Tuning a minibinder against a universal stress protein

The target is a universal stress protein from Actinomycetota, or possibly one domain of it.

Target sequence: MSSSPSGNTVIAAVDFSDHGEQIVREALLLARAAGSSLHLVHVAAGEPVLAGYDKEDISSFTRSARAGELTDEHRKVRELAETLTDTTGVDVHPLVIMGPASETLLTAIEELNASHIVLGTHGHGGMHHLMFGSVAQELVRRSNVPVLLVPVVKR

Starting binder sequence: MKRLKFLFQLLLNNLFNDDDDPLSKIKSNLDEILNNISLMEKLIDILMKKVMESDDDDDDDEKKKKRKKKLKKQYSKLKKEFEKYKKEQQ

Computed backbone of the complex, before any changes:
């Protein structure tokens, strides 16, 4: 068995809602208790939310616009990870991954050798954003590691 | 293909974790790159060079040494998955 705490990790699925602070807080508690690192995983959309444009022009334009959005998303996750590492001492790693939310998170559990995954019971809502109801249900059904569901609570 | 796409993104994320924009540009074009074995080979070559470039900053400590070992493991896993995928396409 490796003596390094970074041999296992806790995954926190973050979406930058007000809900995200609670998800991160709970994930940090688990990482500390396990003596492990924490990965802040944001599953990003593949293309910007656009409607009504020609596909040819959209593919070139949306890739440029999406690159800008990804830069912002990566910076947000990186800055949060740096702040948490500095203030808590837990080794917090940022990760932005494009893909379908459930499949991406399940793959992350395997590839990062996660001991736990933490996510909210609800997302931002809307049909263009995944409802955490369905993602949470998929993770509970399919995860081979403990799933911690954080309810939507105002603080 | 989803594992391969994930492994590409994981390594990209760990190699380009500062303000440099090539990460976001590559990620935003990733689906197009992954539809072309020749482009995937070029990306893998870029990633390999980047992994080896990080060896040049070796004066420091155990933390840098652990990071380099992790990057090389991730690259090796990516390369193995890519070779498996390439075989399936022949």
């Amino acid at each position: 068995m490796s003596s390094s705490p970074s041999g296992n990790t806790v995954i926190a699925a973050v979406d930058f809602s007000d809900h995200g602070e609670q998800i991160v807080r709970e994930a940090l508690l688990l990482a500390r208790a396990a003596g492990s690192s924490l990965h802040l995983v944001h599953v990003a959309a593949g293309e910007p939310v656009l409607a009504g444009y020609d596909k040819e022009d959209i593919s070139s334009f949306t890739r440029s616009a999406r690159a800008g959005e990804l830069t912002d998303e990566h910076r947000k996750v990186r800055e949060l990870a740096e702040t948490l590492t500095d203030t808590t001492g837990v080794d917090v790693h940022p990760l932005v991954i494009m893909g379908p939310a459930s499949e991406t998170l399940l793959t992350a559990i395997e590839e990062l050798n996660a001991s736990h995954i933490v996510l909210g019971t609800h997302g931002h809502g809307g049909m263009h954003h995944l409802m955490f109801g369905s993602v949470a249900q998929e993770l509970v059904r399919r995860s081979n590691v403990p799933v911690l569901l954080v309810p939507v609570v105002k603080r | 293909m989803k594992r391969l796409k994930f492994l590409f993104q994981l390594l990209l994320n760990n190699l380009f974790n500062d303000d440099d924009d090539p990460l976001s540009k590559i990620k935003s074009n990733l689906d197009e790159i992954l539809n072309n074995i020749s482009l995937m080979e070029k990306l893998i070559d870029i990633l390999m060079k980047k992994v080896m470039e990080s060896d040049d900053d070796d004066d420091d400590d155990e933390k840098k040494k652990k990071r380099k070992k992790k990057l090389k493991k991730q690259y090796s896993k990516l390369k193995k998955e890519f070779e498996k995928y390439k075989k399936e396409q022949q």

Every structure here, and every verdict on whether binding rises, falls or holds, is computed rather than measured.

Q: Is the binder variant K2N, Q9V, S28Q predicted to be a weaker or stronger partner for the target?

A: Much weaker, it appears. In the binder's first helix, K2 loses its salt bridge to target E103, and valine cannot make Q9's hydrogen bond to the backbone of target M98. In the second helix, Q28 keeps target A67 but leaves R63. The binder shifts, and its N13 and K27 release the backbone of target V96. Lost polar anchors may explain the drop. The starting design remains the template, the best design so far, on which each variant is built.

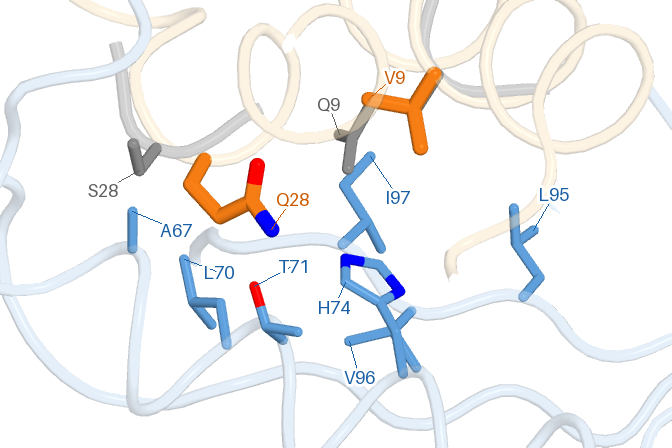
S28Q and Q9V near target A67, V96 and I97, with the old binder laid onto the new pose, old side chains gray, new ones orange and target residues blue. These views use one predicted model apiece and draw its polar contacts as dashes; the discussion ignores those that don't recur across predictions.

Q: Do N13L, D21N and E32W together impair predicted binding to the target?

A: Yes, severely, and the model cannot place the binder with confidence. In the template, binder N13 hydrogen-bonds to the backbone of target P94 and V96, E32 pairs with target R63, and D21 has no lasting contact. Leucine and tryptophan cannot reproduce those polar links, though the blame cannot be divided.

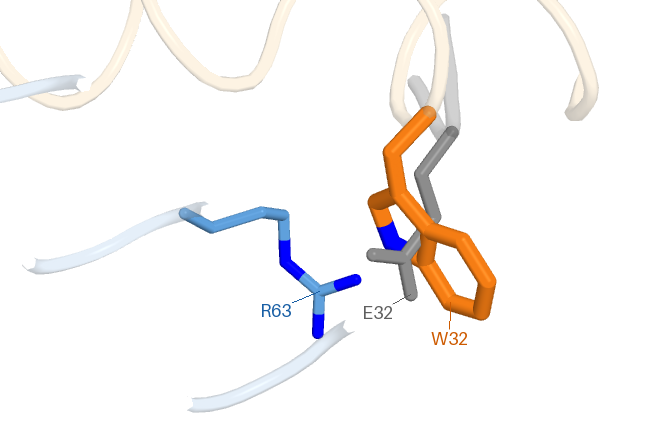
E32W beside target R63, with the variant laid onto the earlier design's pose.

Q: Is the L10Y variant expected to bind the target worse?

A: Yes, worse. Tyrosine lies against target L95 and L112 just as leucine does, and binder F6 even gains L112. The contacts do not explain the decline, and the template keeps L10.

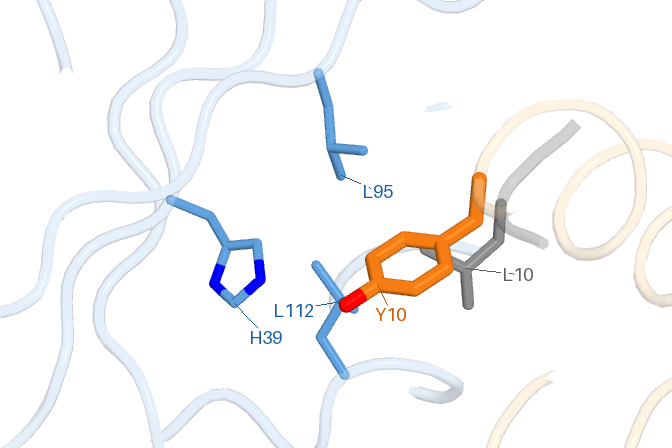
L10Y near target H39, L95 and L112.

Q: Does the model make the F6N variant a weaker or stronger partner?

A: Far weaker, with no reliable placement at all. Binder F6, in the first helix, nestles among target I97, T104, T107, A108 and E111. Small, polar asparagine presumably cannot fill this largely nonpolar pocket, which marks the ring as an anchor.

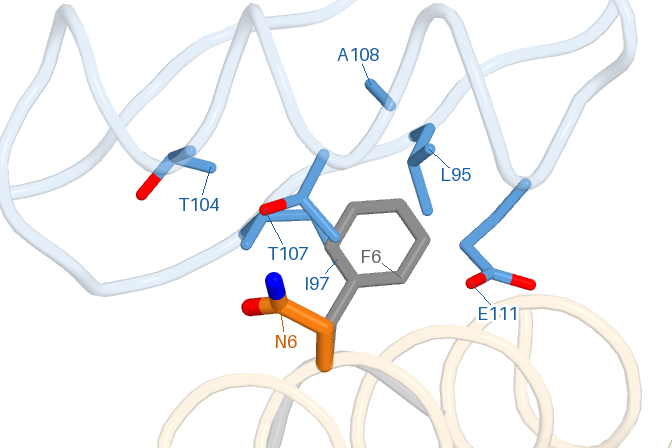
F6N near target I97, T107 and A108, with the variant laid onto the earlier design's pose.

Q: Does D20L impair the binder's computed grip on the target?

A: No, it improves predicted binding. At the start of the binder's second helix, aspartate has no stable partner, whereas leucine rests against target H74, R75 and R78. Arginines have long hydrocarbon stems, and covering them probably outweighs the loss of binder N13's bond to target V96. D20L joins the template.

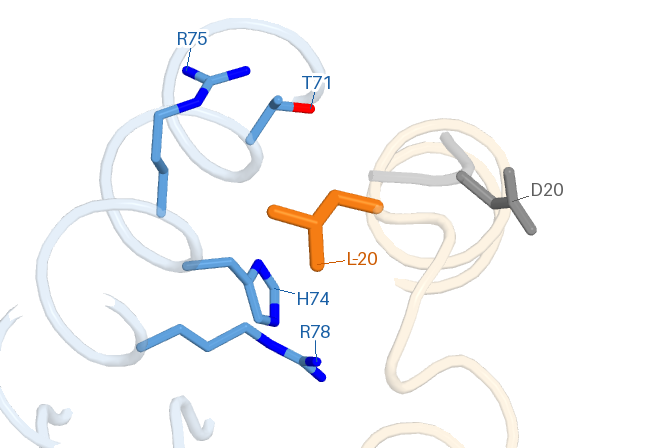
D20L near target H74, R75 and R78.

Q: Is the Q9M, K27R, E32Q variant going to bind worse in the model?

A: Yes, far worse. Binder M9 touches target I97 and M98 but lacks the backbone hydrogen bond. K27's bonds to target H74 and V96 disappear with arginine, which only grazes that area. Q32 gives up the salt bridge to target R63 and meets V49, Y53 and F61 as the binder shifts. Any of these losses could matter.

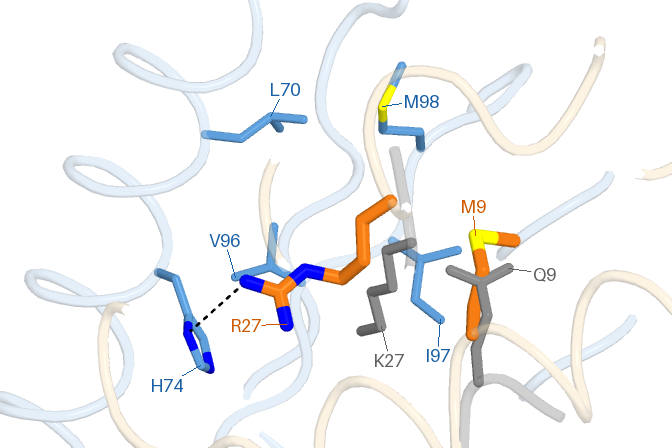
K27R and Q9M near target H74, V96 and M98.

Q: Is the N17P, S24A, K27Q variant a weaker or stronger predicted partner?

A: Stronger, it appears. In the binder's loop, P17 keeps a backbone hydrogen bond to target R78 and may stiffen the turn. A24 loses serine's bonds to target T71 but still fits against A67, L70 and T71, and alanine suits a helix. Q27 keeps the bonds to target H74 and V96 without lysine's charge, and adds contact with M98. No single mutation can take the credit, and all three enter the template.

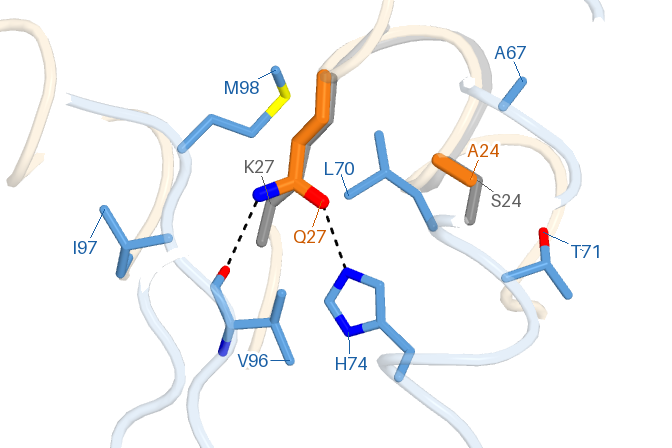
K27Q and S24A near target L70, T71, H74 and V96.

Q: Do Q9L, P17E and L20T impair modelled binding?

A: Yes, badly. Binder L9 retains target I97 but loses M98 and its backbone bond. E17 preserves the backbone link to target R78, while the shorter T20 no longer reaches R75. The losses at positions 9 and 20 seem the likeliest causes.

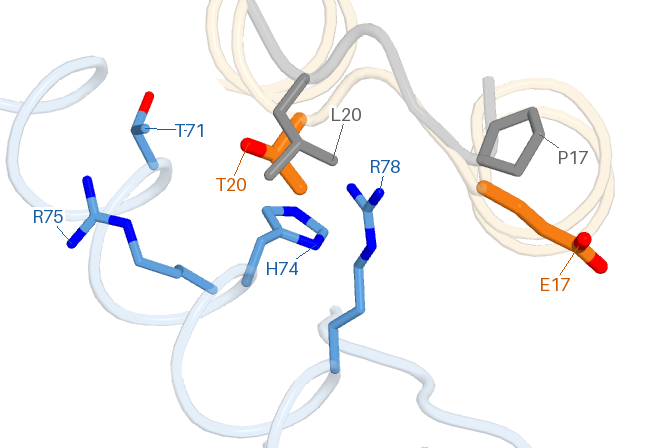
L20T and P17E near target H74, R75 and R78.

Q: Is the R3K variant predicted to bind the target worse?

A: No, about equally. Near the binder's N-terminus, lysine takes over arginine's packing and salt bridge with target E111, so either positive side chain seems to serve. The template keeps R3.

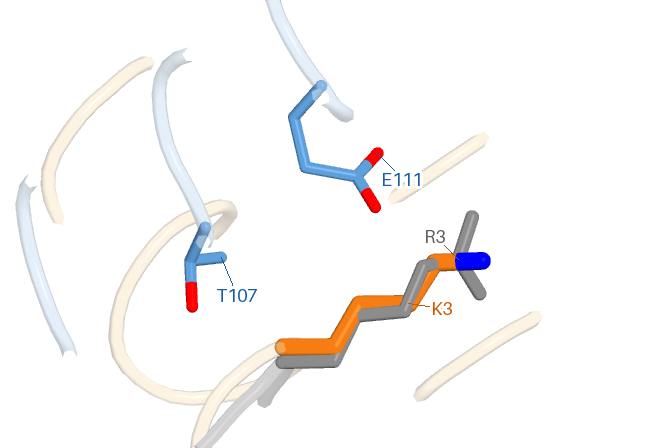
R3K near target T107 and E111.

Q: Is the K5L, F16Q, D21Q variant expected to be a weaker or stronger partner?

A: Apparently neither. Binder K5 only brushes target M98 and G99, so leucine has little to lose. Hydrogen bonds from the binder's F16 and N13 backbones to target R78, and from D21 to T71, fade, while binder D31 gains a salt bridge to target R63. These contacts may be minor or may offset one another. The template stands.

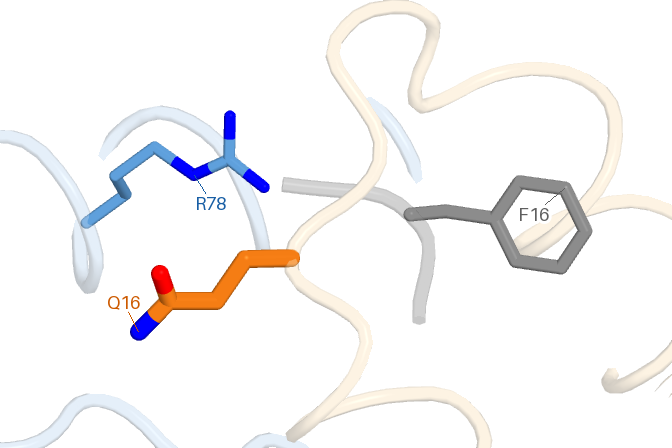
F16Q beside target R78.

Q: Do L7F, F16L and L23Q impair binding in the prediction?

A: Yes, greatly. Binder F7 still meets target E111 and Q23 still meets H74, but L16 loses the backbone bond to R78. That bond also vanishes harmlessly in the previous variant, so a polar residue replacing L23, or added bulk at position 7, may matter more.

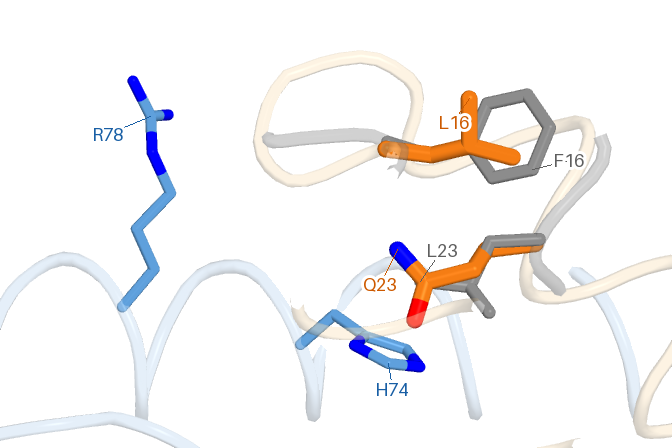
L23Q and F16L near target H74 and R78.

Q: Is the D56S variant computed to bind worse?

A: No, about the same. Position 56 lies in a binder loop, and neither side chain holds on to the target. The template is unchanged.

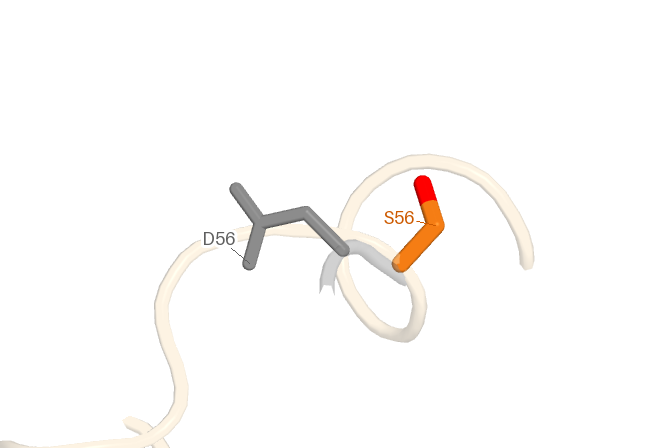
D56S, with the old binder laid onto the new pose and no target residue close enough to draw.

Q: Is the F16I, L23Y, L30M variant modelled as a weaker or stronger partner?

A: Weaker, it appears. Binder I16 keeps the backbone bond to target R78, but Y23 loses leucine's contact with H74, and M30 loses a faint touch on M98. The bulky tyrosine may fit poorly beside H74, though it is not tested alone.

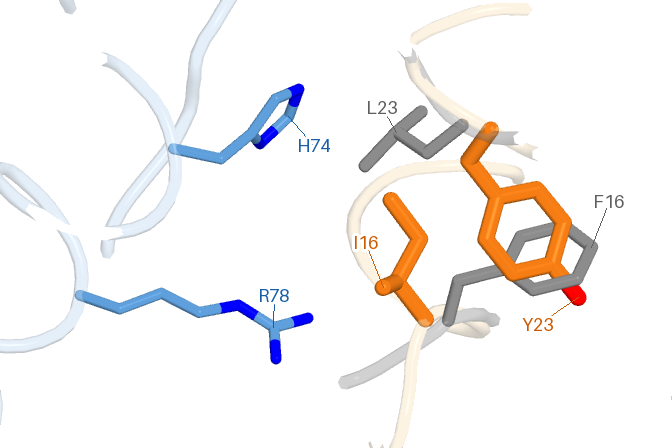
L23Y and F16I near target H74 and R78.

Q: Does Q27Y impair predicted binding to the target?

A: Yes, it is impaired. The binder's tyrosine spreads over target L70, H74, V96 and M98 and keeps the V96 backbone bond, but loses glutamine's hydrogen bond to H74. Binder F6 also leaves target L95. Extra packing seemingly cannot replace a well-placed polar group.

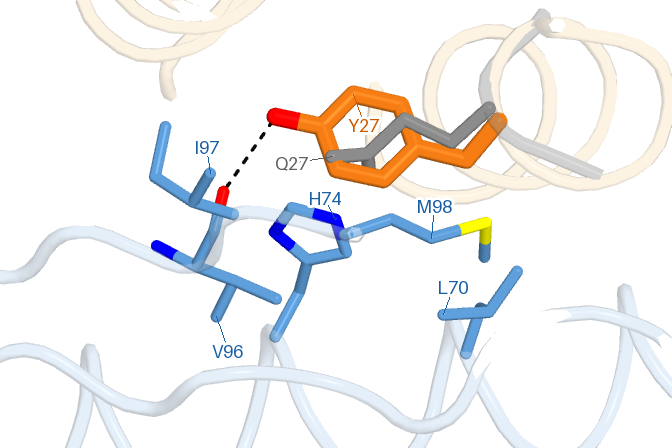
Q27Y near target L70, H74, V96 and M98.

Q: Is the R3K, L10Y, S28V variant expected to bind worse?

A: No, better. Binder K3 now pairs with target E110 instead of E111, and Y10 covers L95 and L112. V28 keeps serine's contacts with target R66 and A67 and adds the nonpolar M98. Binder R67 also gains a hydrogen bond to target H93. Since R3K alone is neutral and L10Y alone hurts an earlier template, valine is a plausible contributor, but the combination may matter. All three are carried forward.

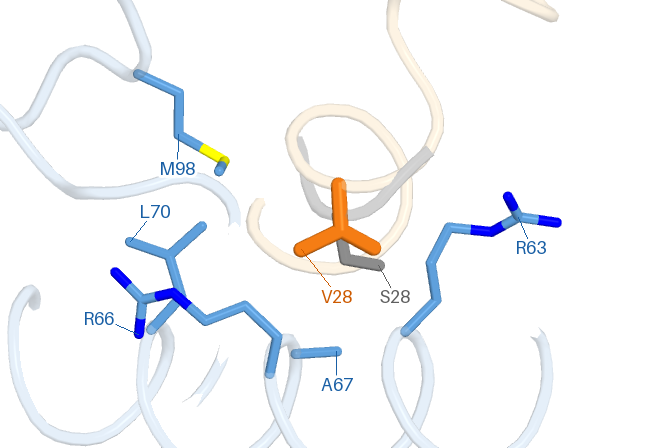
S28V near target R66, A67 and M98.

Q: Is the K2I, N13Y, L23I variant a weaker or stronger partner in the model?

A: Apparently neither. Binder I2 trades the salt bridge with target E103 for packing on P100 and E103. Y13 gives up target L95 and the V96 backbone but touches P94 and hydrogen-bonds to R78, while I23 only skims H74. Gains and losses may cancel, and the template stays.

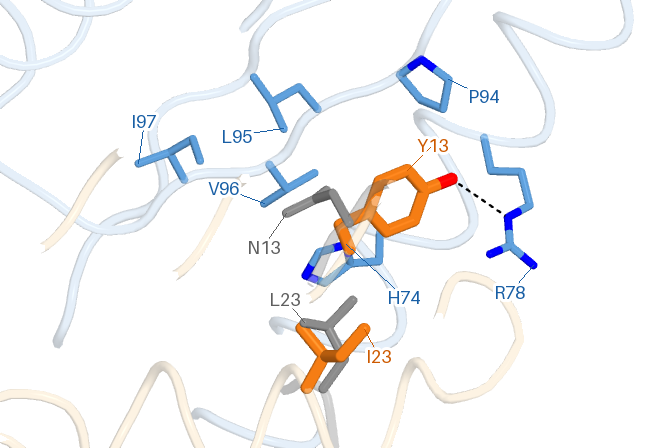
N13Y and L23I near target H74, R78 and P94.

Q: Does K2I alone impair computed binding?

A: No, predicted binding is left intact. Binder K2 pairs with target E103 but also sits near the like-charged R142. Isoleucine removes both attraction and repulsion and leans on target P100, apparently an even trade. The template keeps K2.

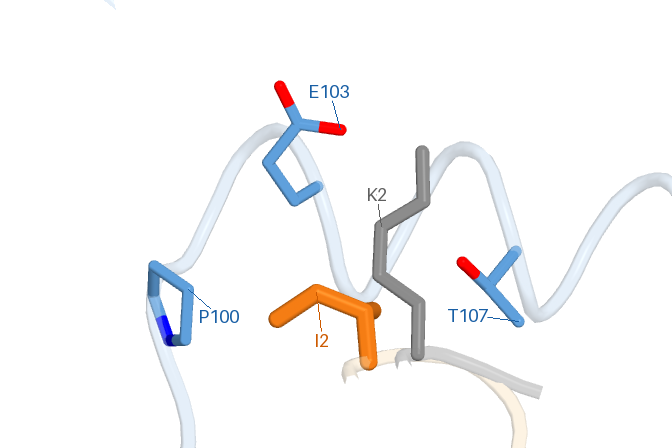
K2I near target P100, E103 and T107.

Q: Is the F6V, L23P, E32A variant predicted to bind worse?

A: Yes, far worse. Binder V6 retains target T107 and E111 but loses L95, I97, A108 and L112. P23 still touches target H74, yet proline can distort a helix, and A32 forfeits the salt bridge to R63. The underfilled pocket echoes F6N, though all three mutations may contribute.

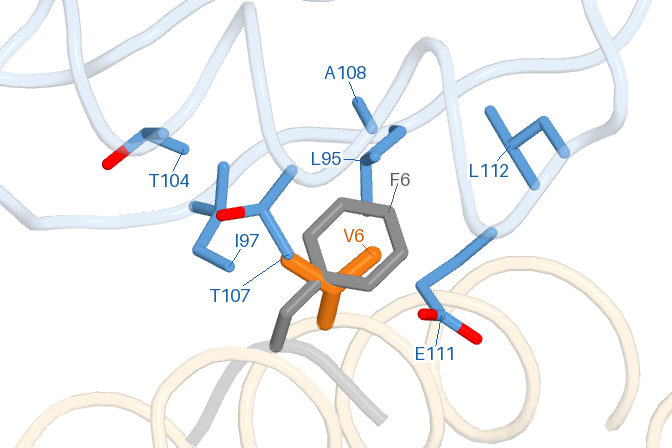
F6V near target L95, I97, A108 and L112.

The best design carries R3K, L10Y, N17P, D20L, S24A, K27Q and S28V. It is predicted to bind far better than the starting design, with a confidently modelled interface.

Final binder sequence: MKKLKFLFQYLLNNLFPDDLDPLAKIQVNLDEILNNISLMEKLIDILMKKVMESDDDDDDDEKKKKRKKKLKKQYSKLKKEFEKYKKEQQ

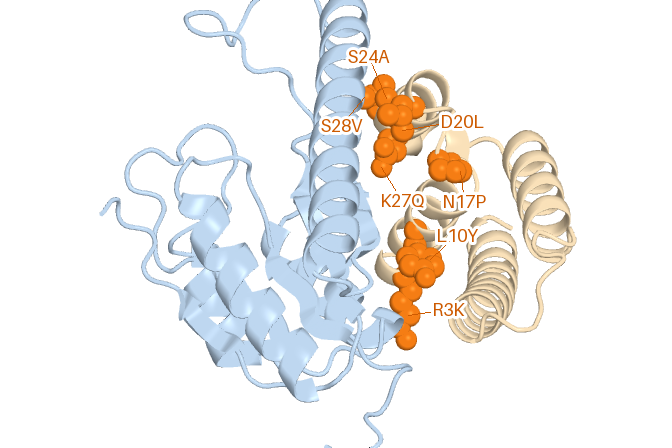
The final complex, with the target pale blue, the binder pale orange and side chains that differ from the start as orange spheres.

The predictions favor a large aromatic at binder position 6, filling the pocket around target L95, I97, A108 and L112. Along the target helix spanning R66 to R78, they favor modest nonpolar side chains: leucine at binder positions 20 and 23 and, on evidence from combined mutations, alanine at 24 and valine at 28.

They also favor binder glutamines at 9 and 27, bonding to the target's backbone at M98 and V96 and to its H74. Binder E32 opposite target R63 seems worth keeping, although it and Q9 are only ever changed alongside other residues. Position 3 accepts either lysine or arginine near target E110 and E111, position 2 tolerates isoleucine, and the merit of tyrosine at 10 seems to depend on context.

The predictions argue against shrinking binder F6 or putting tyrosine at 27 and, less directly, against removing Q9's hydrogen bond or placing a polar, bulky or helix-breaking residue at 23.